# Binder mutations against a Calditrichota HEAT repeat protein

The target is a HEAT repeat domain-containing protein from a Calditrichota bacterium.

Target sequence: MKIFSDDSAKAKIEDIHINVETLVLDLSSEDSDIREKARHTLSRMGKGAIPELRNYIHSEHHIQRWEVAKTLGEIGSPAVIPLLMEILEDPFSSIRWLAAEGLVRVGTPAIRPILEALIENPDSVLLRNGAHHVFKELVKNEQAARLQPLLTALDAPGPAAQVPVLADTLLRTVYAG

Starting binder sequence: FLEELDPNYTYSKDEAEDYYRHFLYLLGGKEVDEEKAKKFLEKVKKKGKTSFEDLVDFLKSIV

Predicted structure:
Amino acid sequence: MKIFSDDSAKAKIEDIHINVETLVLDLSSEDSDIREKARHTLSRMGKGAIPELRNYIHSEHHIQRWEVAKTLGEIGSPAVIPLLMEILEDPFSSIRWLAAEGLVRVGTPAIRPILEALIENPDSVLLRNGAHHVFKELVKNEQAARLQPLLTALDAPGPAAQVPVLADTLLRTVYAG
Amino acid sequence: FLEELDPNYTYSKDEAEDYYRHFLYLLGGKEVDEEKAKKFLEKVKKKGKTSFEDLVDFLKSIV
Repeated sequence: MKIFSDDSAKAKIEDIHINVETLVLDLSSEDSDIREKARHTLSRMGKGAIPELRNYIHSEHHIQRWEVAKTLGEIGSPAVIPLLMEILEDPFSSIRWLAAEGLVRVGTPAIRPILEALIENPDSVLLRNGAHHVFKELVKNEQAARLQPLLTALDAPGPAAQVPVLADTLLRTVYAG
Repeated sequence: FLEELDPNYTYSKDEAEDYYRHFLYLLGGKEVDEEKAKKFLEKVKKKGKTSFEDLVDFLKSIV
């Protein structure tokens, strides 16, 4: 007799049919139940989901981009940082906001990449807005209090020419890697 | 912002909550009707989802 029940074999077949590609496609569904179930599954997969999520950060379907950003933030690994940094320049403010929230959730490991980006792209308004959002939340943690002068410069109206200078100083001193 | 919502889609409680939190961020700390927000999000949780129209109406109603 097979000691394996038909339910056990069916469960394995269903697991084999579940794949990351199908889950990320489900993130574009008009039905929020389908999207949320897929997002939950992708988030529990963690870093294993990242390569497929990357393929859709520029999807024509804005709800899919929203769900990809949300999922990357829920994964919360430092490995999501490069993708969340790209998403900070999404055309939709709600999606940019999710990317910033995801970087906040990653925490201290996001600081150096953001400082480097501010130096490399000093004229990007969307990048400065994302950095402002993230650093404003991180300075509430005393470990990131050294970001306060940069945060003040980011708060200033108009172009803040001191932003890349302050970012370079912090990168060379406080957050030397 | 509201243009980013699509009338063909339904929204879960988690999605509605994040659109609400983003809306608060855009408001820059201005006060909103937090009790109405709590009530709406609990209603979405009980129903499982909300429509585009109800989500848009909710966001407009709390300022």

Every structure and every effect on binding described here comes from computation, not experiment.

## Variant 1

Is H22F predicted to make this a better binder?

No, it is about the same, and the parent sequence stays. H22, in the binder's first helix, packs against the target's S93, S94 and W97 and hydrogen-bonds to the S93 backbone. Phenylalanine loses that bond but keeps all three packing partners, suggesting that a flat ring can do the job without it.

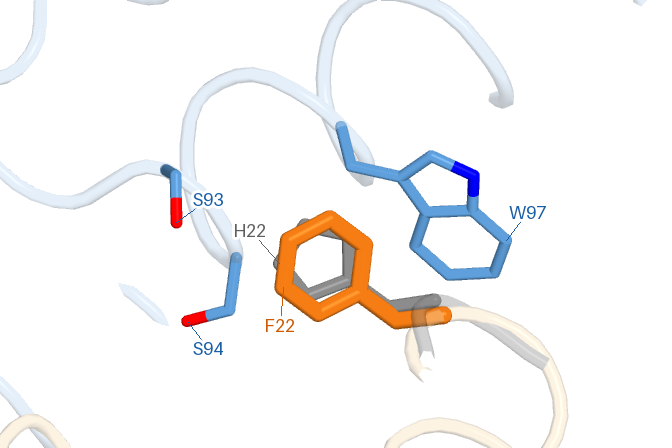
H22F beside target S93, S94 and W97, with the old side chain gray, the new one orange and target residues blue. Here and below, any dashes link polar atoms that lie close in one sampled model; the text follows the consensus of the predictions, so the two can differ.

## Variant 2

What does Y19L do to the modelled strength of the complex?

It weakens it greatly and is discarded. The binder's Y19, in the same helix, hydrogen-bonds to the target's W66 and rests against W66 and S94. Leucine, shorter and without a hydroxyl, only grazes them. The site probably needs tyrosine's reach, its polar tip, or both.

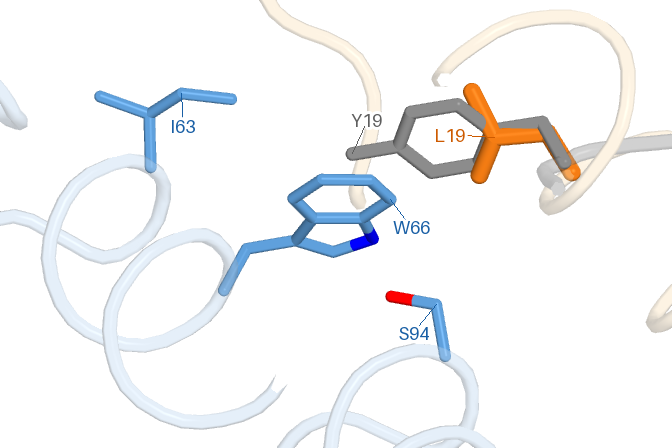
Y19L with target I63, W66 and S94.

## Variant 3

Going by the predictions, should F1L be avoided?

No, it boosts predicted binding, and this variant becomes the parent sequence. At the binder's N-terminus, F1 lies against the target's S94, whereas leucine hardly reaches it. No new contact appears to explain the gain.

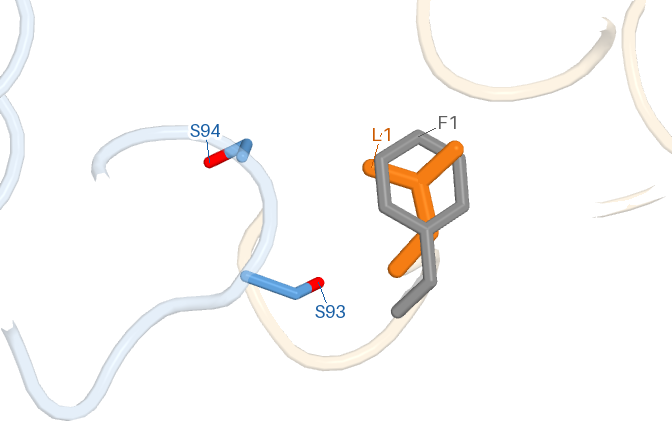
F1L with target S93 and S94.

## Variant 4

Up, down or flat: how does H22M affect predicted binding?

Down, so the parent sequence stands. Methionine still packs against the target's S94 and W97 but gives up both the packing and the hydrogen bond at S93. The binder's Y19 also loses its bond to the target's W66. A flexible chain seems a poor substitute for a ring here.

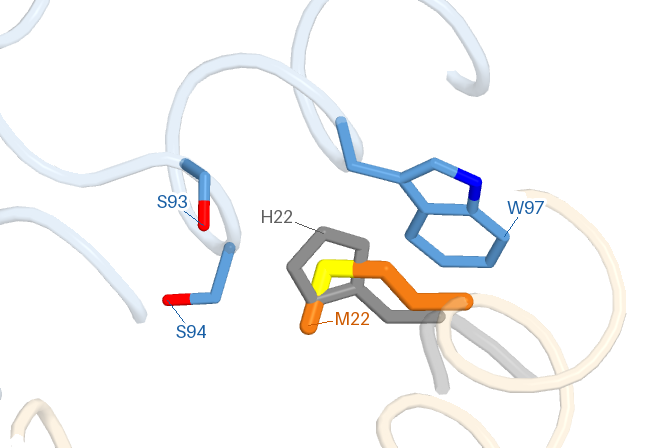
H22M with target S93, S94 and W97.

## Variant 5

After S12T, how well is this binder expected to bind?

Probably less well than before, and the mutation is dropped. S12, in the loop before the binder's first helix, only brushes the target's S32, E36 and R39. Threonine presses against S32 and E36, but the binder's T10 loses hydrogen bonds to the backbones of target E30 and S32. The extra methyl group may nudge the loop out of place.

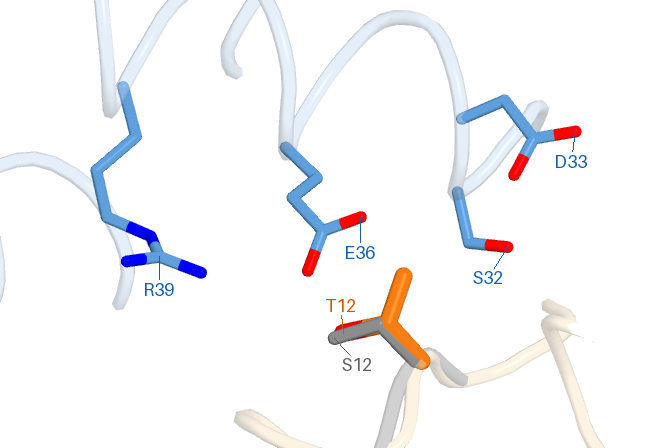
S12T with target S32, D33, E36 and R39.

## Variant 6

Describe the change in predicted affinity resulting from S12I+E15F+D18P.

Predicted affinity falls steeply, with no reliable bound structure, and the variant is set aside. In the parent sequence, helix residues E15 and D18 form salt bridges with the target's R35 and K70, respectively. Both charges vanish, proline may disrupt the helix, and isoleucine adds bulk at loop position 12. Any of these could contribute.

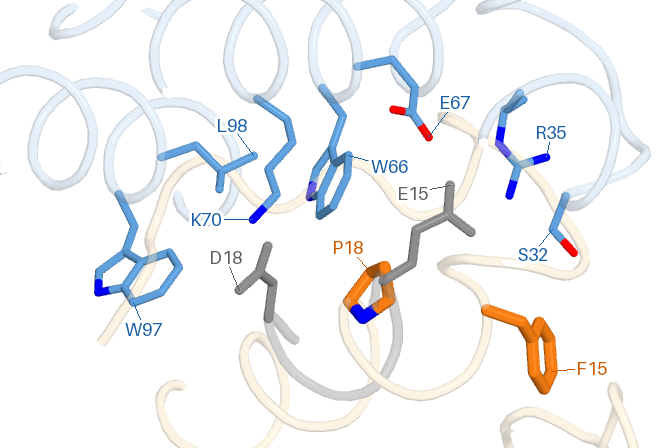
E15F and D18P laid onto the parent's pose, with target residues including R35, W66, K70 and W97.

## Variant 7

Is E3S+Y9N+D18A predicted to make this a better binder?

Yes, and all three mutations enter the parent sequence. Binder position 3 has no lasting target contact before or after. In the loop, Y9 packs against the target's S29, E30 and I63; asparagine only skims them, while the binder's N8 settles against E30. In the helix, A18 keeps touching the target's W66 but gives up W97 and the K70 salt bridge.

Alanine's preference for helices or the removal of two negative charges might help, but no single mutation can be credited.

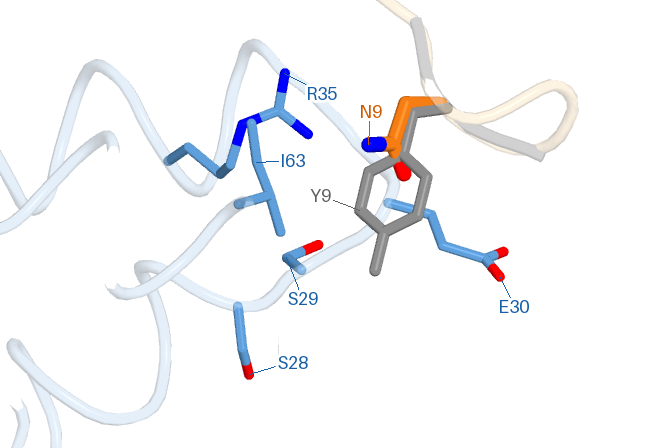
Y9N with target S28, S29, E30, R35 and I63.

## Variant 8

What does D6G+N9Y+H22F do to the modelled strength of the complex?

Nothing notable, so the parent sequence is retained. The binder's loop position 6 sits at the fringe, with aspartate grazing the target's H62 and glycine grazing I63. Y9 regains its packing on target S29, E30 and I63, while F22 again keeps the ring contacts without the hydrogen bond. The restored tyrosine brings no net gain in this company.

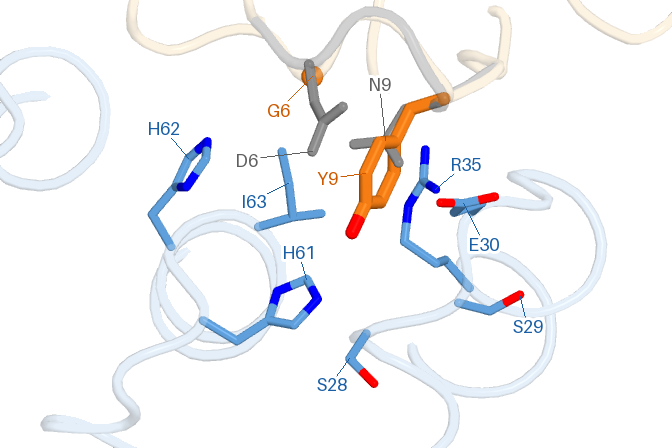
N9Y and D6G with target residues including S29, E30, H62 and I63.

## Variant 9

Going by the predictions, should H22F be avoided in the current parent sequence?

Not necessarily; it is neutral and is not carried forward. As in the starting binder, phenylalanine covers the target's S93, S94 and W97 without bonding to the S93 backbone, and the binder's Y19 slips off S94. The same outcome in a second background supports ring shape mattering more than this hydrogen bond.

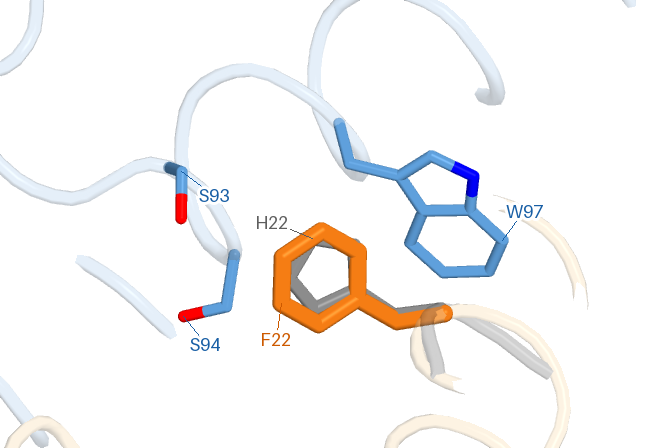
H22F with target S93, S94 and W97.

## Variant 10

Up, down or flat: how does L1F+E4S+H22F affect predicted binding?

Far down, and the parent sequence stays. The binder's E4 ties the N-terminal loop to the target, bonding through its backbone to H62, packing on F92, and hydrogen-bonding to the side chains and backbones of S93 and S94. The shorter serine keeps only the F92 contact and a bond to S94.

H22F alone is neutral, so E4S is a likely cause. However, L1F undoes an earlier gain and may share the blame, although neither residue at position 1 holds a steady contact here.

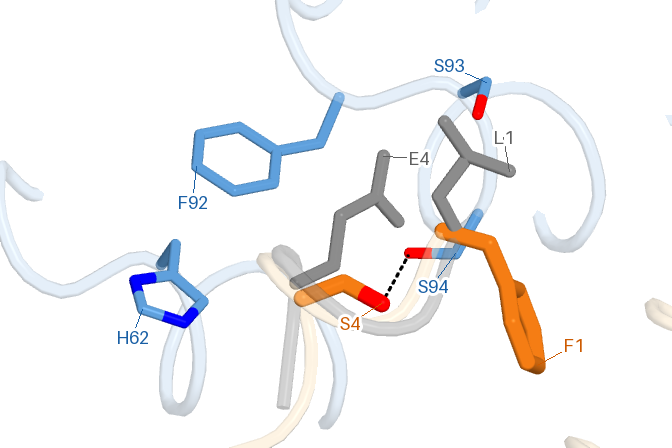
E4S and L1F with target H62, F92, S93 and S94.

## Variant 11

After L1I+N9S+Y11H, how well is this binder expected to bind?

Probably much less well, so none of these mutations is kept. Direct contacts change little: I1 stays clear of the target, S9 packs on the target's E30, and H11 brushes S32 and R35 much as Y11 does. Elsewhere, the binder's D6 approaches the like-charged E30, and its H22 loses the bond to target S93. A shifted loop is plausible, but the contacts single out no cause.

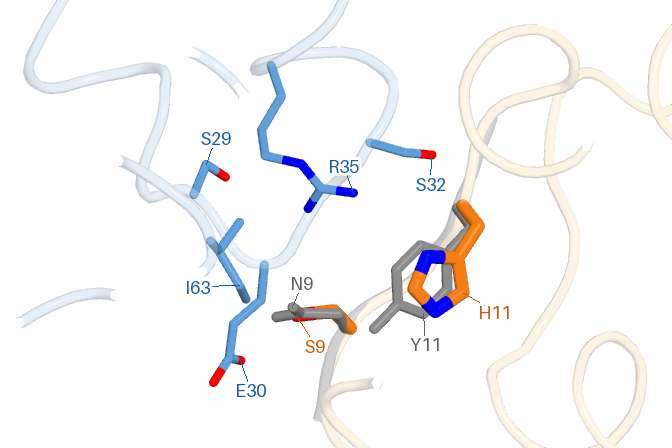
N9S and Y11H with target S29, E30, S32, R35 and I63.

## Variant 12

Describe the change in predicted affinity resulting from H22L.

Predicted affinity falls sharply, leaving the parent sequence in place. Like methionine, leucine keeps the target's S94 and W97 but loses S93 altogether. Phenylalanine holds all three and is tolerated, so this site appears to want a flat ring reaching S93, beyond simple hydrophobicity.

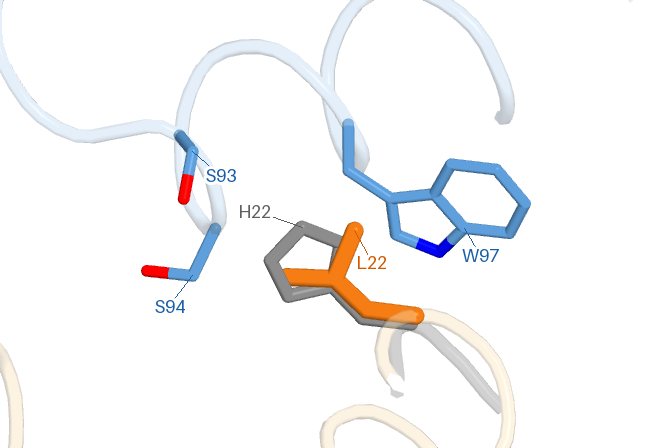
H22L with target S93, S94 and W97.

## Variant 13

Is D6Y+N9M+E15D predicted to make this a better binder?

No, a worse one, and it is not adopted. Y6 hydrogen-bonds to the target's H62 and packs on H62 and I63, while M9 lies against E30, R35 and I63. The shorter D15 keeps the salt bridge to target R35 and adds one to R39. Meanwhile, the binder's Y19 loses its contact with target S94, and H22 its bond to S93. The new contacts may come at the cost of how the helix sits.

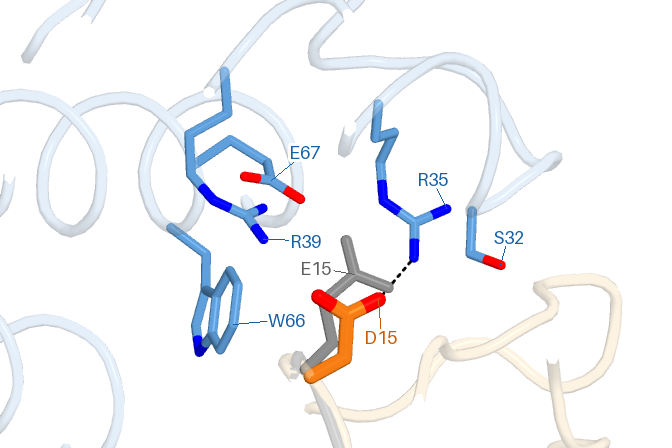
E15D with target S32, R35, R39, W66 and E67.

## Variant 14

What does F23Y do to the modelled strength of the complex?

It leaves it about the same, and the parent sequence is unchanged. Position 23 is in the binder's first helix, but neither ring makes lasting contact with the target, so the added hydroxyl apparently has nothing to contribute there.

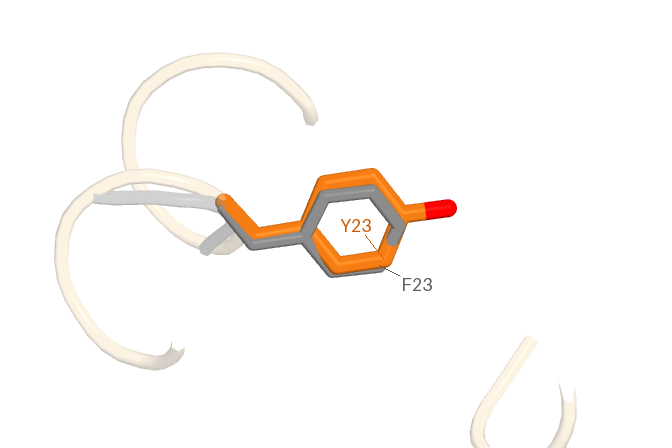
F23Y, with no target residue close enough to be drawn.

## Variant 15

Going by the predictions, should E4Q+D14N+K49L be avoided?

Yes, predicted binding drops steeply, no trustworthy bound arrangement emerges, and the variant is discarded. E4Q removes the charge from the binder's anchor at target S93 and S94. K49L, in a later loop, removes the lysine that pairs with the target's D31 and D33. D14N should ease repulsion between the helix and target E36, but any such benefit is hidden in the combination.

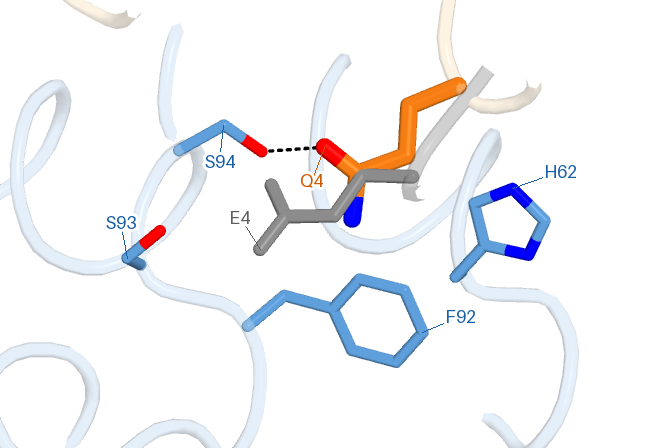
E4Q with target H62, F92, S93 and S94.

## Variant 16

Up, down or flat: how does T10L+E15M+H22Y affect predicted binding?

Down by a wide margin, so the parent sequence remains. The binder's T10 fastens its loop with hydrogen bonds to the target's E30, S32 and R35; leucine, lacking the hydroxyl, retains only its own backbone's bonds to S32 and R35. M15 still touches target W66 but cannot form the R35 salt bridge. Y22 preserves the ring packing and hydrogen-bonds to target S93, making the other two mutations the likelier causes, though none is isolated.

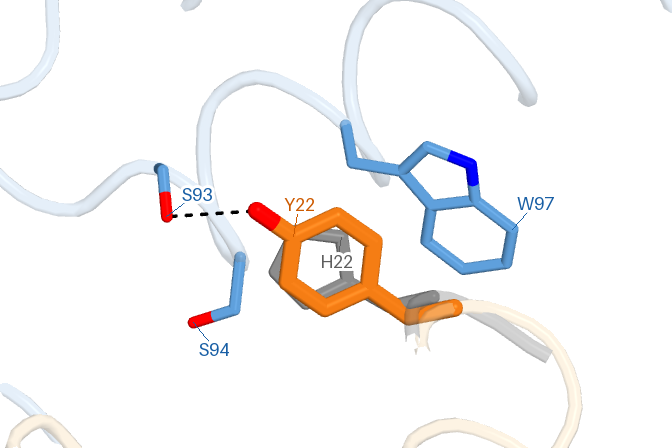
H22Y with target S93, S94 and W97.

## Variant 17

After E15R, how well is this binder expected to bind?

Probably far less well; no dependable complex is modelled, and the mutation is dropped. The binder's E15 pairs with the target's R35 and packs on W66, with the acidic E67 nearby. Arginine might suit E67, but it would put a long, positive side chain beside R35. The result suggests that complementing R35 matters more.

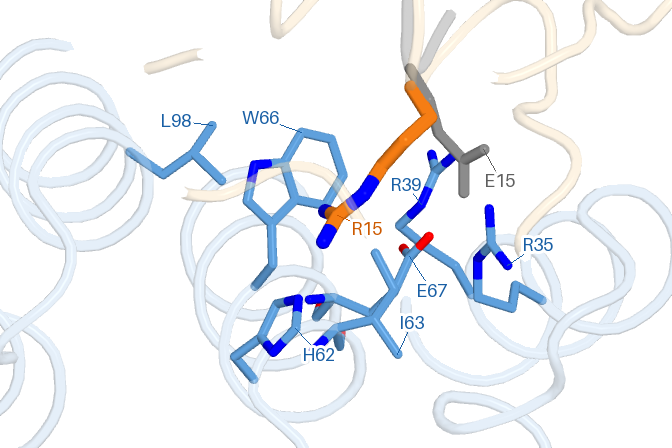
E15R laid onto the parent's pose, with target residues including R35, R39, W66 and E67.

## Variant 18

Describe the change in predicted affinity resulting from L1V+E15L+Y19F.

Predicted affinity falls a long way, the binder's placement is uncertain, and the parent sequence stands. L1 has no stable target contact to lose. E15L, however, removes the charge facing the target's R35, and Y19F removes the hydroxyl available to bond with W66. Polar groups probably matter at these helix positions, but their separate effects are unresolved.

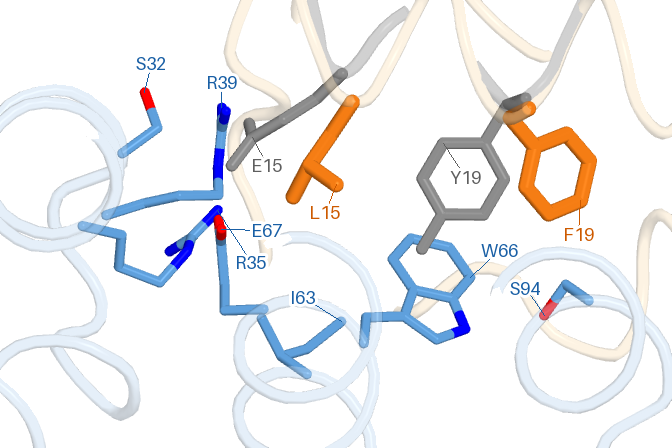
E15L and Y19F with target residues including R35, W66, E67 and S94.

## Variant 19

Is S12D+R21A+H22N predicted to make this a better binder?

No, a much worse one, with no convincing bound structure, and it is not kept. In the parent sequence, the backbone of S12 bonds to the target's S32, and helix residue R21 packs on W97 and forms a salt bridge with E101. R21A and H22N together strip two large side chains from W97, while D12 would add negative charge near target D33 and E36. Each is a plausible liability.

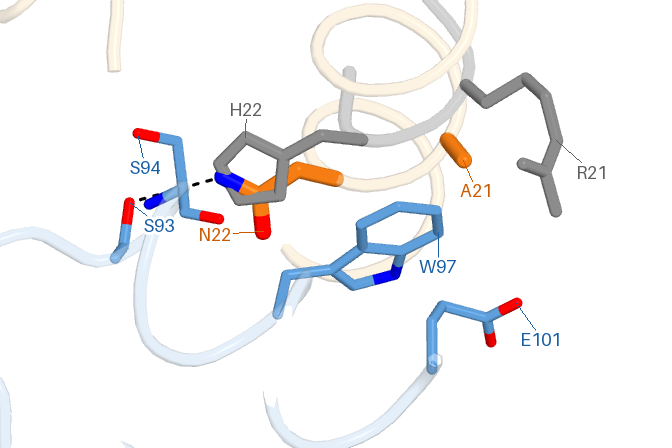
H22N and R21A with target S93, S94, W97 and E101.

## The best design and what the target wants

The best design is variant 7, carrying F1L+E3S+Y9N+D18A. Its interface is modelled with confidence, and it is predicted to bind far better than the starting binder.

Final binder sequence: LLSELDPNNTYSKDEAEAYYRHFLYLLGGKEVDEEKAKKFLEKVKKKGKTSFEDLVDFLKSIV

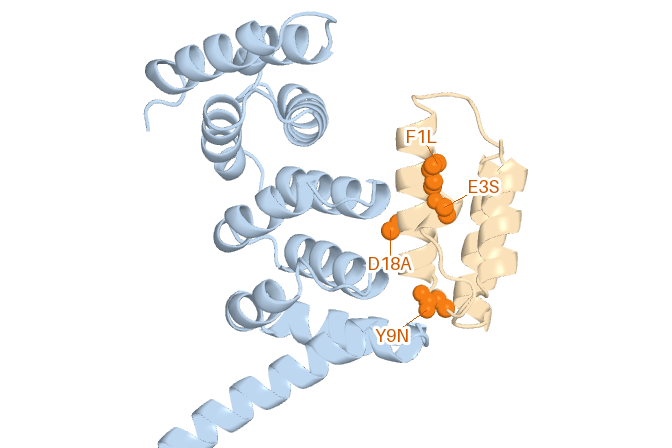
The whole final complex, with the target pale blue, the binder pale orange and side chains that differ from the start as orange spheres.

The predictions favor a binder helix laid across the target's W66 and W97. The clearest evidence, from single mutations, supports glutamate at binder position 15 facing target R35, tyrosine at 19 bonding to W66, and histidine or phenylalanine at 22 covering S93, S94 and W97. Serine is preferred to threonine at 12.

Combined mutations also suggest keeping the binder's E4 against target S93 and S94, T10 against E30 and S32, R21 against W97 and E101, and K49 against D31 and D33. The binder's Y25 packs on target W97 and H133 but remains untested. Both predicted gains come with smaller side chains: leucine at 1, then serine at 3, asparagine at 9 and alanine at 18 as a group.

The predictions disfavor a positive charge at binder position 15, leucine at 19, aliphatic chains at 22, and extra peripheral contacts that come at the expense of the central ones.